# Replacing side chains in a minibinder for a DUF3168 protein

The target is a DUF3168 domain-containing protein from Elizabethkingia.

Target sequence: MNSQQLNSVTYKILNKSSELVTTLGGSIYKGNFRPTDSLKDDICVNVLALTDRSPQIGIANINIYVADQKQTIYGKENNVPNYSRLSQLSDLVEKALNDGLTDPEFENIGFSILENRDFQNEGNTRPEHYQNIRVQYIIT

Starting binder sequence: EVARLEREKARVFRLYSEAVDRTLDYNERKAAEAGDPSDATHQYFKENDPRGRALDAEKMALLDELLAVHDRLERARRRARRRQ

Modelled complex:
Amino acid sequence: MNSQQLNSVTYKILNKSSELVTTLGGSIYKGNFRPTDSLKDDICVNVLALTDRSPQIGIANINIYVADQKQTIYGKENNVPNYSRLSQLSDLVEKALNDGLTDPEFENIGFSILENRDFQNEGNTRPEHYQNIRVQYIIT
Amino acid sequence: EVARLEREKARVFRLYSEAVDRTLDYNERKAAEAGDPSDATHQYFKENDPRGRALDAEKMALLDELLAVHDRLERARRRARRRQ
Repeated sequence: MNSQQLNSVTYKILNKSSELVTTLGGSIYKGNFRPTDSLKDDICVNVLALTDRSPQIGIANINIYVADQKQTIYGKENNVPNYSRLSQLSDLVEKALNDGLTDPEFENIGFSILENRDFQNEGNTRPEHYQNIRVQYIIT
Repeated sequence: EVARLEREKARVFRLYSEAVDRTLDYNERKAAEAGDPSDATHQYFKENDPRGRALDAEKMALLDELLAVHDRLERARRRARRRQ
């Protein structure tokens, strides 16, 4: 398997979750194809590395982008992370991975979550944060 | 009402899932034609690929329909809970 195939596998697995797809409301993208002017909550999947010998070890980022909430501090509106929605979508991503990888199509793939952290996204015109889920794949 | 909308959501989701599969199959075929698997993501989003864009547009239209059916289902579920 090459890195593009693993990226497509991850993309397919996430899109097979009806609950994730309908809760997200936006789109799931491979790589860098999310528009910087998106006003929707979106997911990006990007495989960072994949070894070439069996068992292959793969590393991917799954980034969940969520609009900030407004909060008034000293009479001014501020943009804060929507932690509840970031957590909800993060849980749905993990569930989608678990469910998808039990499919016989992907029986040779295992995964584990290495990191699950939130970051401000300064590259988008919408005030937003993203949840970074770093996944390790083991492919036999 | 709720049961009918649940069935409709399942039907639309199956169509969406099939459209996702068609776009993935197309992108893999285009990457094989280019002889470089690293181009598959670029082929998926090429502006000069009207067939690729048509497949993506069909997928996105089904996503919009799925979200509309889901919204109707959630409203029907809220109405049913209020009557109980």

Every structure and every effect on binding described here comes from computation, not from experiment.

## 1. Phe13Trp/Phe45Tyr

Predicted binding deteriorates after Phe13Trp/Phe45Tyr, so the starting design remains the parent, the best design so far. In it, Phe13 on binder helix 1 rests against target Lys16, Ser17 and Ser18, while Phe45 on helix 2 meets target Phe33. Both replacements keep an aromatic ring, yet the mutant cannot be placed reliably on the target, and neither can be blamed alone.

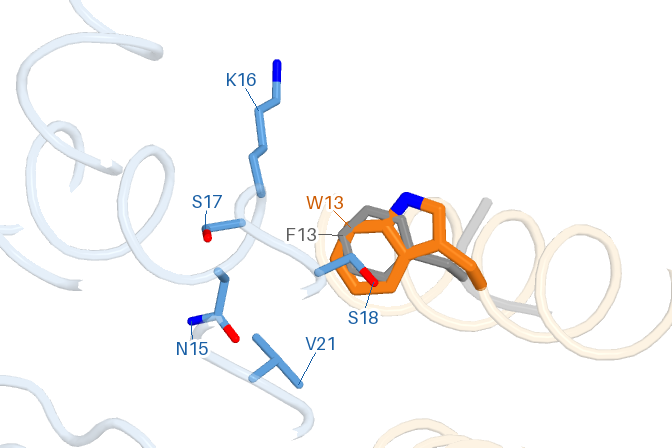
Phe13Trp near target Lys16, Ser17 and Ser18, with the old side chain gray, the new one orange and target residues blue. Only one of the repeated predictions is pictured each time, with dashes for its possible hydrogen bonds; the text goes by what most predictions agree on, which may be fewer bonds.

## 2. Tyr16Trp

The binder is changed by Tyr16Trp, and modelled binding suffers. The parent's Tyr16 hydrogen-bonds to target Asn15 and leans on target Val21. Tryptophan is bulkier and lacks the hydroxyl, so it may suit this pair less well, although the mutant's binding geometry is too uncertain to tell. Tyrosine stays.

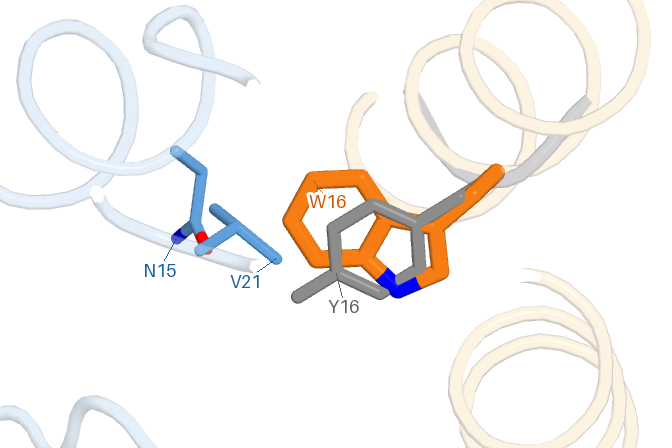
Tyr16Trp beside target Asn15 and Val21.

## 3. Phe13Ile/Phe45Asp

Versus the parent, Phe13Ile/Phe45Asp is predicted to bind far worse and is dropped. It removes both the ring lying on target Lys16 through Ser18 and the ring touching target Phe33. A charged aspartate is plausibly a poor neighbour for phenylalanine, but no dependable structure emerges, and the two effects cannot be separated.

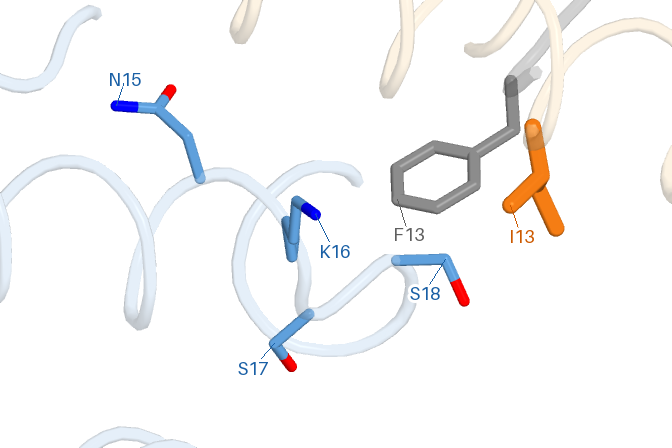
Phe13Ile with target Asn15 through Ser18.

## 4. Phe13Tyr/Tyr16Ser

With Phe13Tyr/Tyr16Ser, the binder falls far short of the parent in predicted binding, and neither replacement is kept. Serine is probably too short to reproduce Tyr16's contacts with target Asn15 and Val21, and the hydroxyl added at binder position 13 may carry its own cost. Where this mutant sits is unresolved.

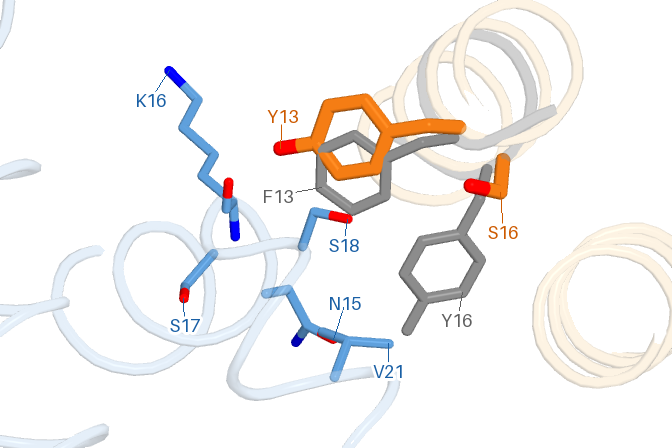
Phe13Tyr/Tyr16Ser overlaid on the parent's pose, near target Asn15, Lys16 and Val21.

## 5. Ser38Val/Leu66Gln

Computed binding deteriorates sharply after Ser38Val/Leu66Gln, so the parent stands. Binder Ser38, in a loop, only grazes target Gln4, whereas Leu66 on helix 3 sits against target Thr22. Making that hydrophobic contact polar is a plausible cause, but the mutant has no trustworthy placement and Ser38Val may contribute.

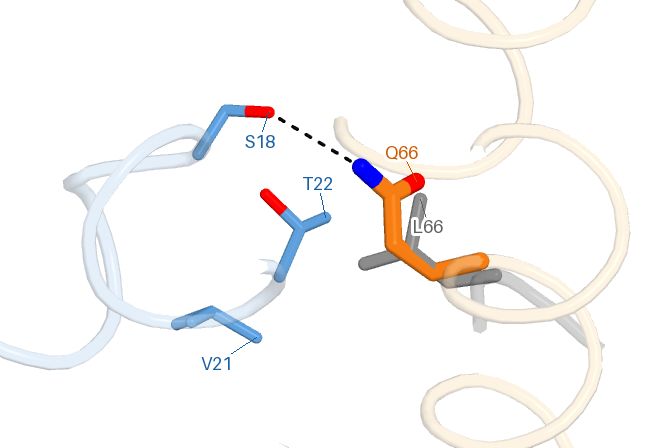
Leu66Gln near target Ser18, Val21 and Thr22.

## 6. Ser17Trp/Gln43Asn

The binder takes on Ser17Trp/Gln43Asn, and predicted binding is enhanced. Neither original residue holds a steady contact with the target. Now Trp17 on helix 1 lies against target Lys12 and Lys16, whose long aliphatic stems suit a broad ring, and Asn43 on helix 2 brushes target Phe33.

Elsewhere, binder Val20 gains contact with target Tyr11 and binder Leu24 with target Ser8, while binder Lys59 loses its hydrogen bond to that tyrosine. The share of each replacement is unknown, and both pass into the new parent.

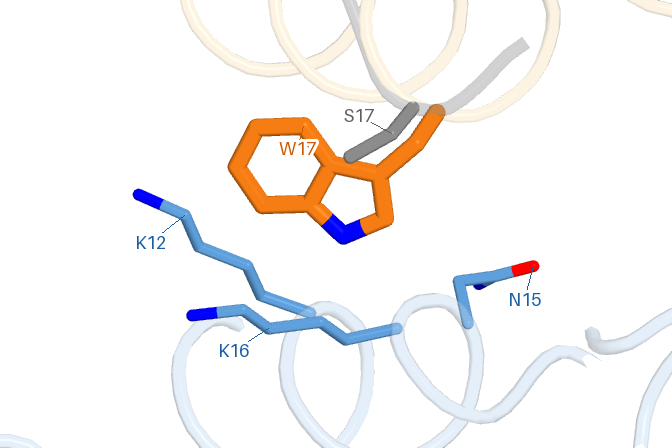
Ser17Trp with target Lys12, Asn15 and Lys16.

## 7. His70Asn

Compared with the parent, His70Asn is expected to bind better, and it is carried forward. This helix 3 position touches target Thr22 both before and after the change to a smaller amide side chain, so the contacts do not explain the gain.

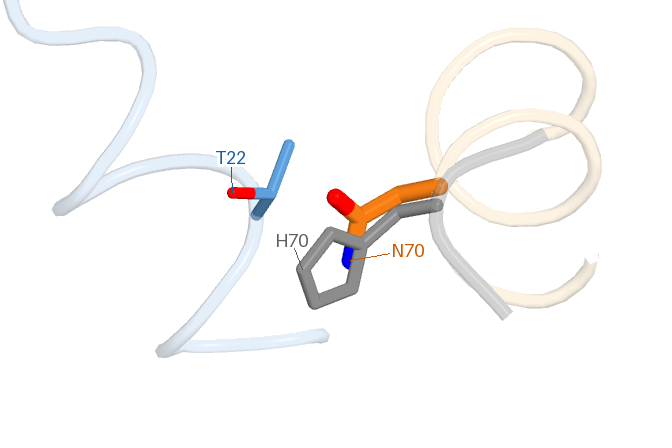
His70Asn next to target Thr22.

## 8. Trp17His

The Trp17His mutant underperforms the parent in modelled binding. In the current parent, Trp17 spans target Lys12, Asn15 and Lys16, while histidine reaches only Lys16. This single replacement suggests that the breadth of the indole ring matters, and tryptophan is retained.

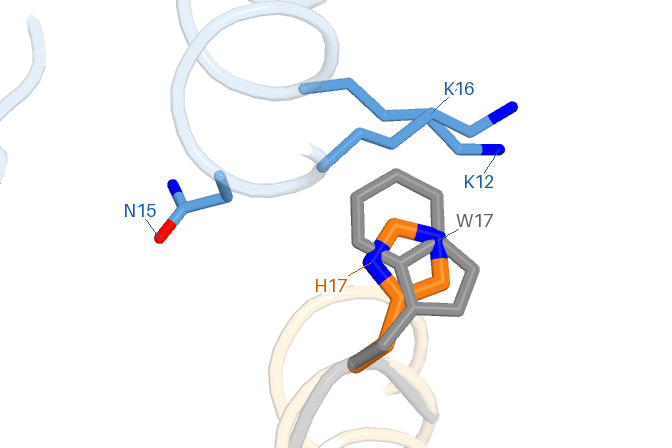
Trp17His alongside target Lys12, Asn15 and Lys16.

## 9. Asp21Leu/Leu67Val

Predicted binding weakens greatly after Asp21Leu/Leu67Val, and the pair is discarded. On binder helix 1, Asp21's salt bridge to target Lys12 gives way to a glancing leucine contact. On helix 3, the shorter Val67 keeps target Thr22 but no longer reaches Gly25. Either loss could matter.

Binder Phe13 also loses target Ser17. New contacts from binder Leu24 and Leu63 to target Lys30 and Val21, respectively, apparently do not compensate.

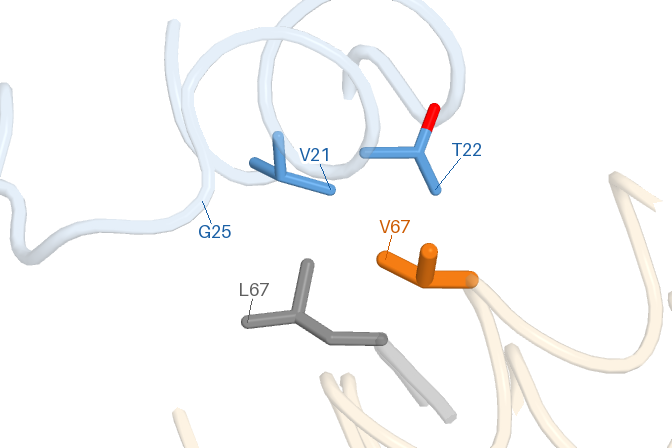
Leu67Val near target Val21, Thr22 and Gly25.

## 10. Phe13Leu

The binder is altered by Phe13Leu, and computed binding is impaired. Phenylalanine covers target Lys16, Ser17 and Ser18, but leucine holds only Ser18. Nearby, binder Trp17 gains a hydrogen bond to the backbone of target Asn15 and loses touch with target Lys12. A flat phenyl ring seems to cover this stretch better than a branched chain, and Phe13 stays.

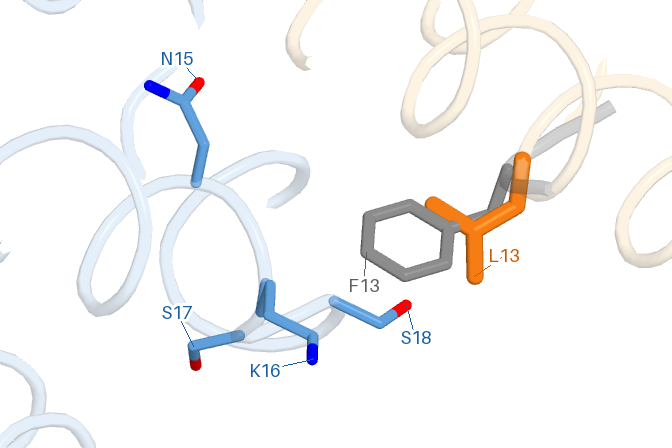
Phe13Leu beside target Lys16, Ser17 and Ser18.

## 11. His42Gln

Versus the parent, His42Gln is predicted to bind far better. His42, on binder helix 2, simply rests against target Lys30, whereas glutamine forms a hydrogen bond to it. A flexible side chain ending in an amide oxygen is a good partner for a lysine ammonium group, which likely accounts for the gain. This mutant becomes the parent.

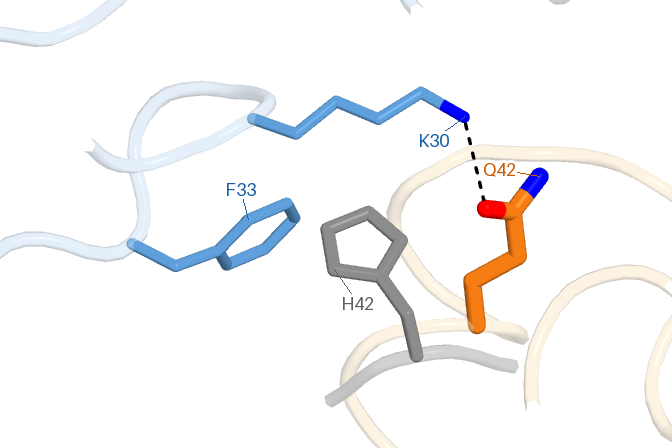
His42Gln with target Lys30 and Phe33.

## 12. Trp17Asp

With Trp17Asp, the binder trails the parent by a wide margin in predicted binding. Aspartate makes a salt bridge with target Lys16, but gives up tryptophan's packing against target Asn15 and Lys16. A charge pair at the protein surface may be worth less than the area the ring covers. The parent is unchanged.

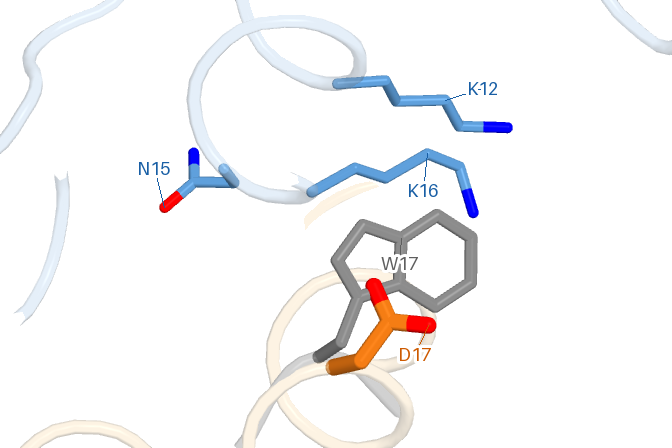
Trp17Asp near target Lys12, Asn15 and Lys16.

## 13. Lys9Asn/Phe13Asn

Modelled binding drops steeply after Lys9Asn/Phe13Asn, and neither replacement is adopted. Binder Lys9, on helix 1, only skims target Ser18 and Thr22, so losing the Phe13 ring from target Lys16 through Ser18 is the likelier cause. That agrees with Phe13Leu, though this mutant yields no reliable complex to inspect.

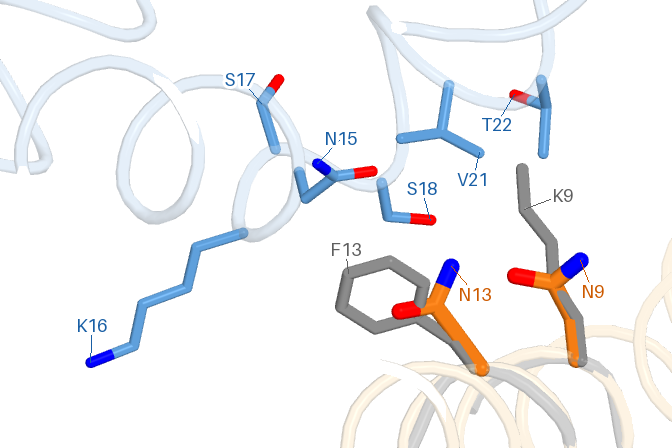
Lys9Asn/Phe13Asn superimposed on the parent's pose, near target Lys16, Ser18 and Thr22.

## 14. Leu67Tyr/Asn70His

The binder receives Leu67Tyr/Asn70His, and a large loss of predicted binding follows. Restoring His70 undoes an earlier gain beside target Thr22, and tyrosine may be too large for Leu67's place against target Thr22 and Gly25. With the mutant's position uncertain, crowding is only a guess. The parent keeps Leu67 and Asn70.

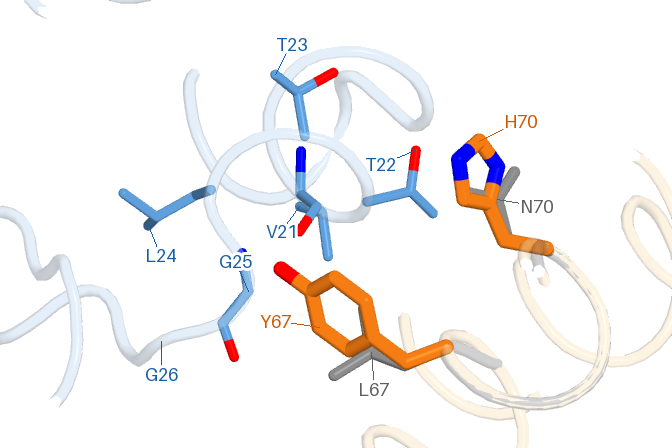
Leu67Tyr/Asn70His overlaid on the parent's pose, with target Val21 through Gly26.

## 15. Val20Ala

Relative to the parent, Val20Ala is expected to bind worse and is set aside. Val20 on helix 1 touches target Tyr11 and Asn15, while alanine keeps only Asn15, so the lost hydrophobic contact with the tyrosine probably matters.

Its neighbours shift too. Binder Phe13, Tyr16 and Leu24 gain packing against target Val21, Asn15 and Lys30, respectively, while binder Trp17 loses target Asn15.

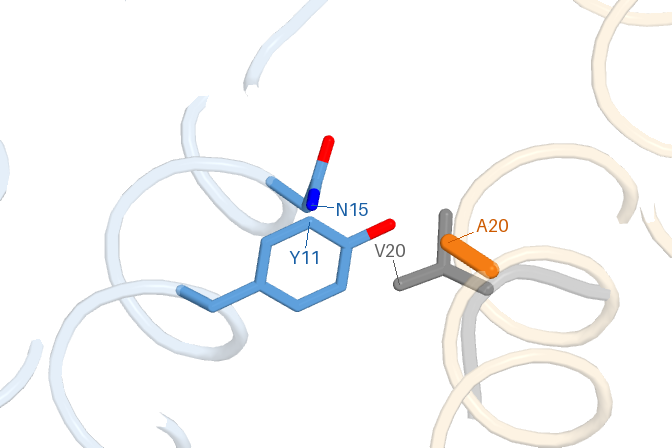
Val20Ala beside target Tyr11 and Asn15.

## 16. Pro37Ser

The Pro37Ser mutant performs about like the parent in computed binding and is not carried forward. Either residue in this binder loop makes only a faint contact with target Gln4, which fits the indifferent result. Binder Leu24 picks up target Lys30 without evident benefit.

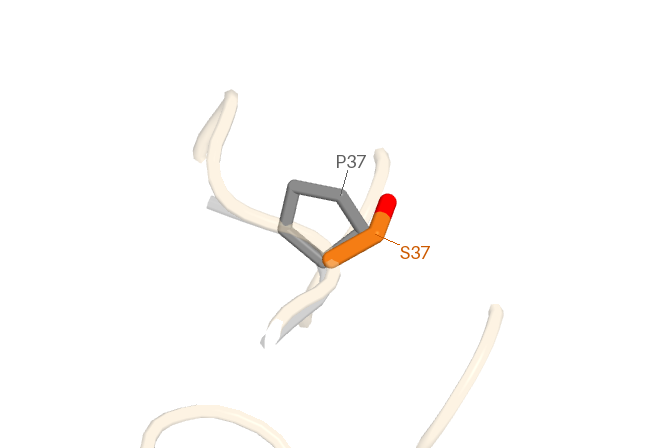
Pro37Ser, with no target residue close enough to be drawn.

## What this target wants from a binder

The best design is mutant 11, which carries Ser17Trp/His42Gln/Gln43Asn/His70Asn. It is predicted to bind far better than the starting design, with a confidently modelled interface.

Final sequence: EVARLEREKARVFRLYWEAVDRTLDYNERKAAEAGDPSDATQNYFKENDPRGRALDAEKMALLDELLAVNDRLERARRRARRRQ

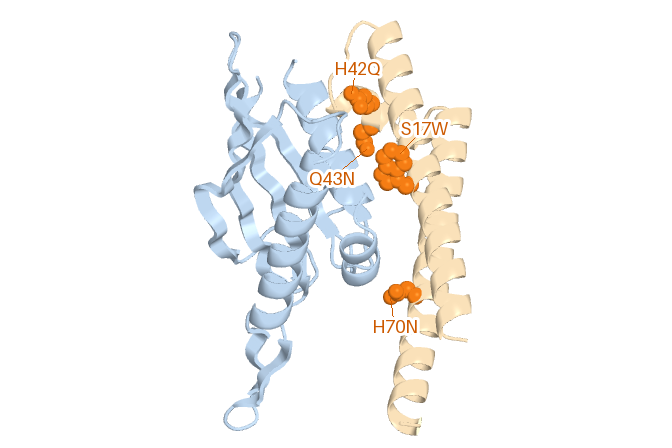
The final complex, with the target pale blue, the binder pale orange and side chains that differ from the start as orange spheres.

On binder helix 1, the predictions favor broad aromatic and hydrophobic coverage. Phe13 lies over target Lys16 through Ser18, Tyr16 hydrogen-bonds to target Asn15 and meets Val21, and Trp17 covers target Asn15 and Lys16. The binder's aliphatic Val20 and Leu24 extend this face to target Tyr11.

Around target Lys30, they favor polar partners, most clearly a hydrogen-bonding glutamine at binder position 42. Binder Glu28 and Asp39 form salt bridges to the same lysine and hydrogen-bond to target Ser8 and Asn7, respectively, though neither is tested by replacement. Binder Asn43 rests against target Phe33.

On binder helix 3, the favored arrangement is Leu66, Leu67 and a compact Asn70 around target Thr22, with Leu67 also reaching target Gly25. Support for the leucines comes only from double replacements. The same holds for binder Asp21 and Phe45, which are not among the final model's main contacts.

The predictions argue against shrinking binder positions 13, 17 or 20, putting tryptophan at 16, or trading the Trp17 ring for a negative charge, even when that charge finds a lysine to pair with.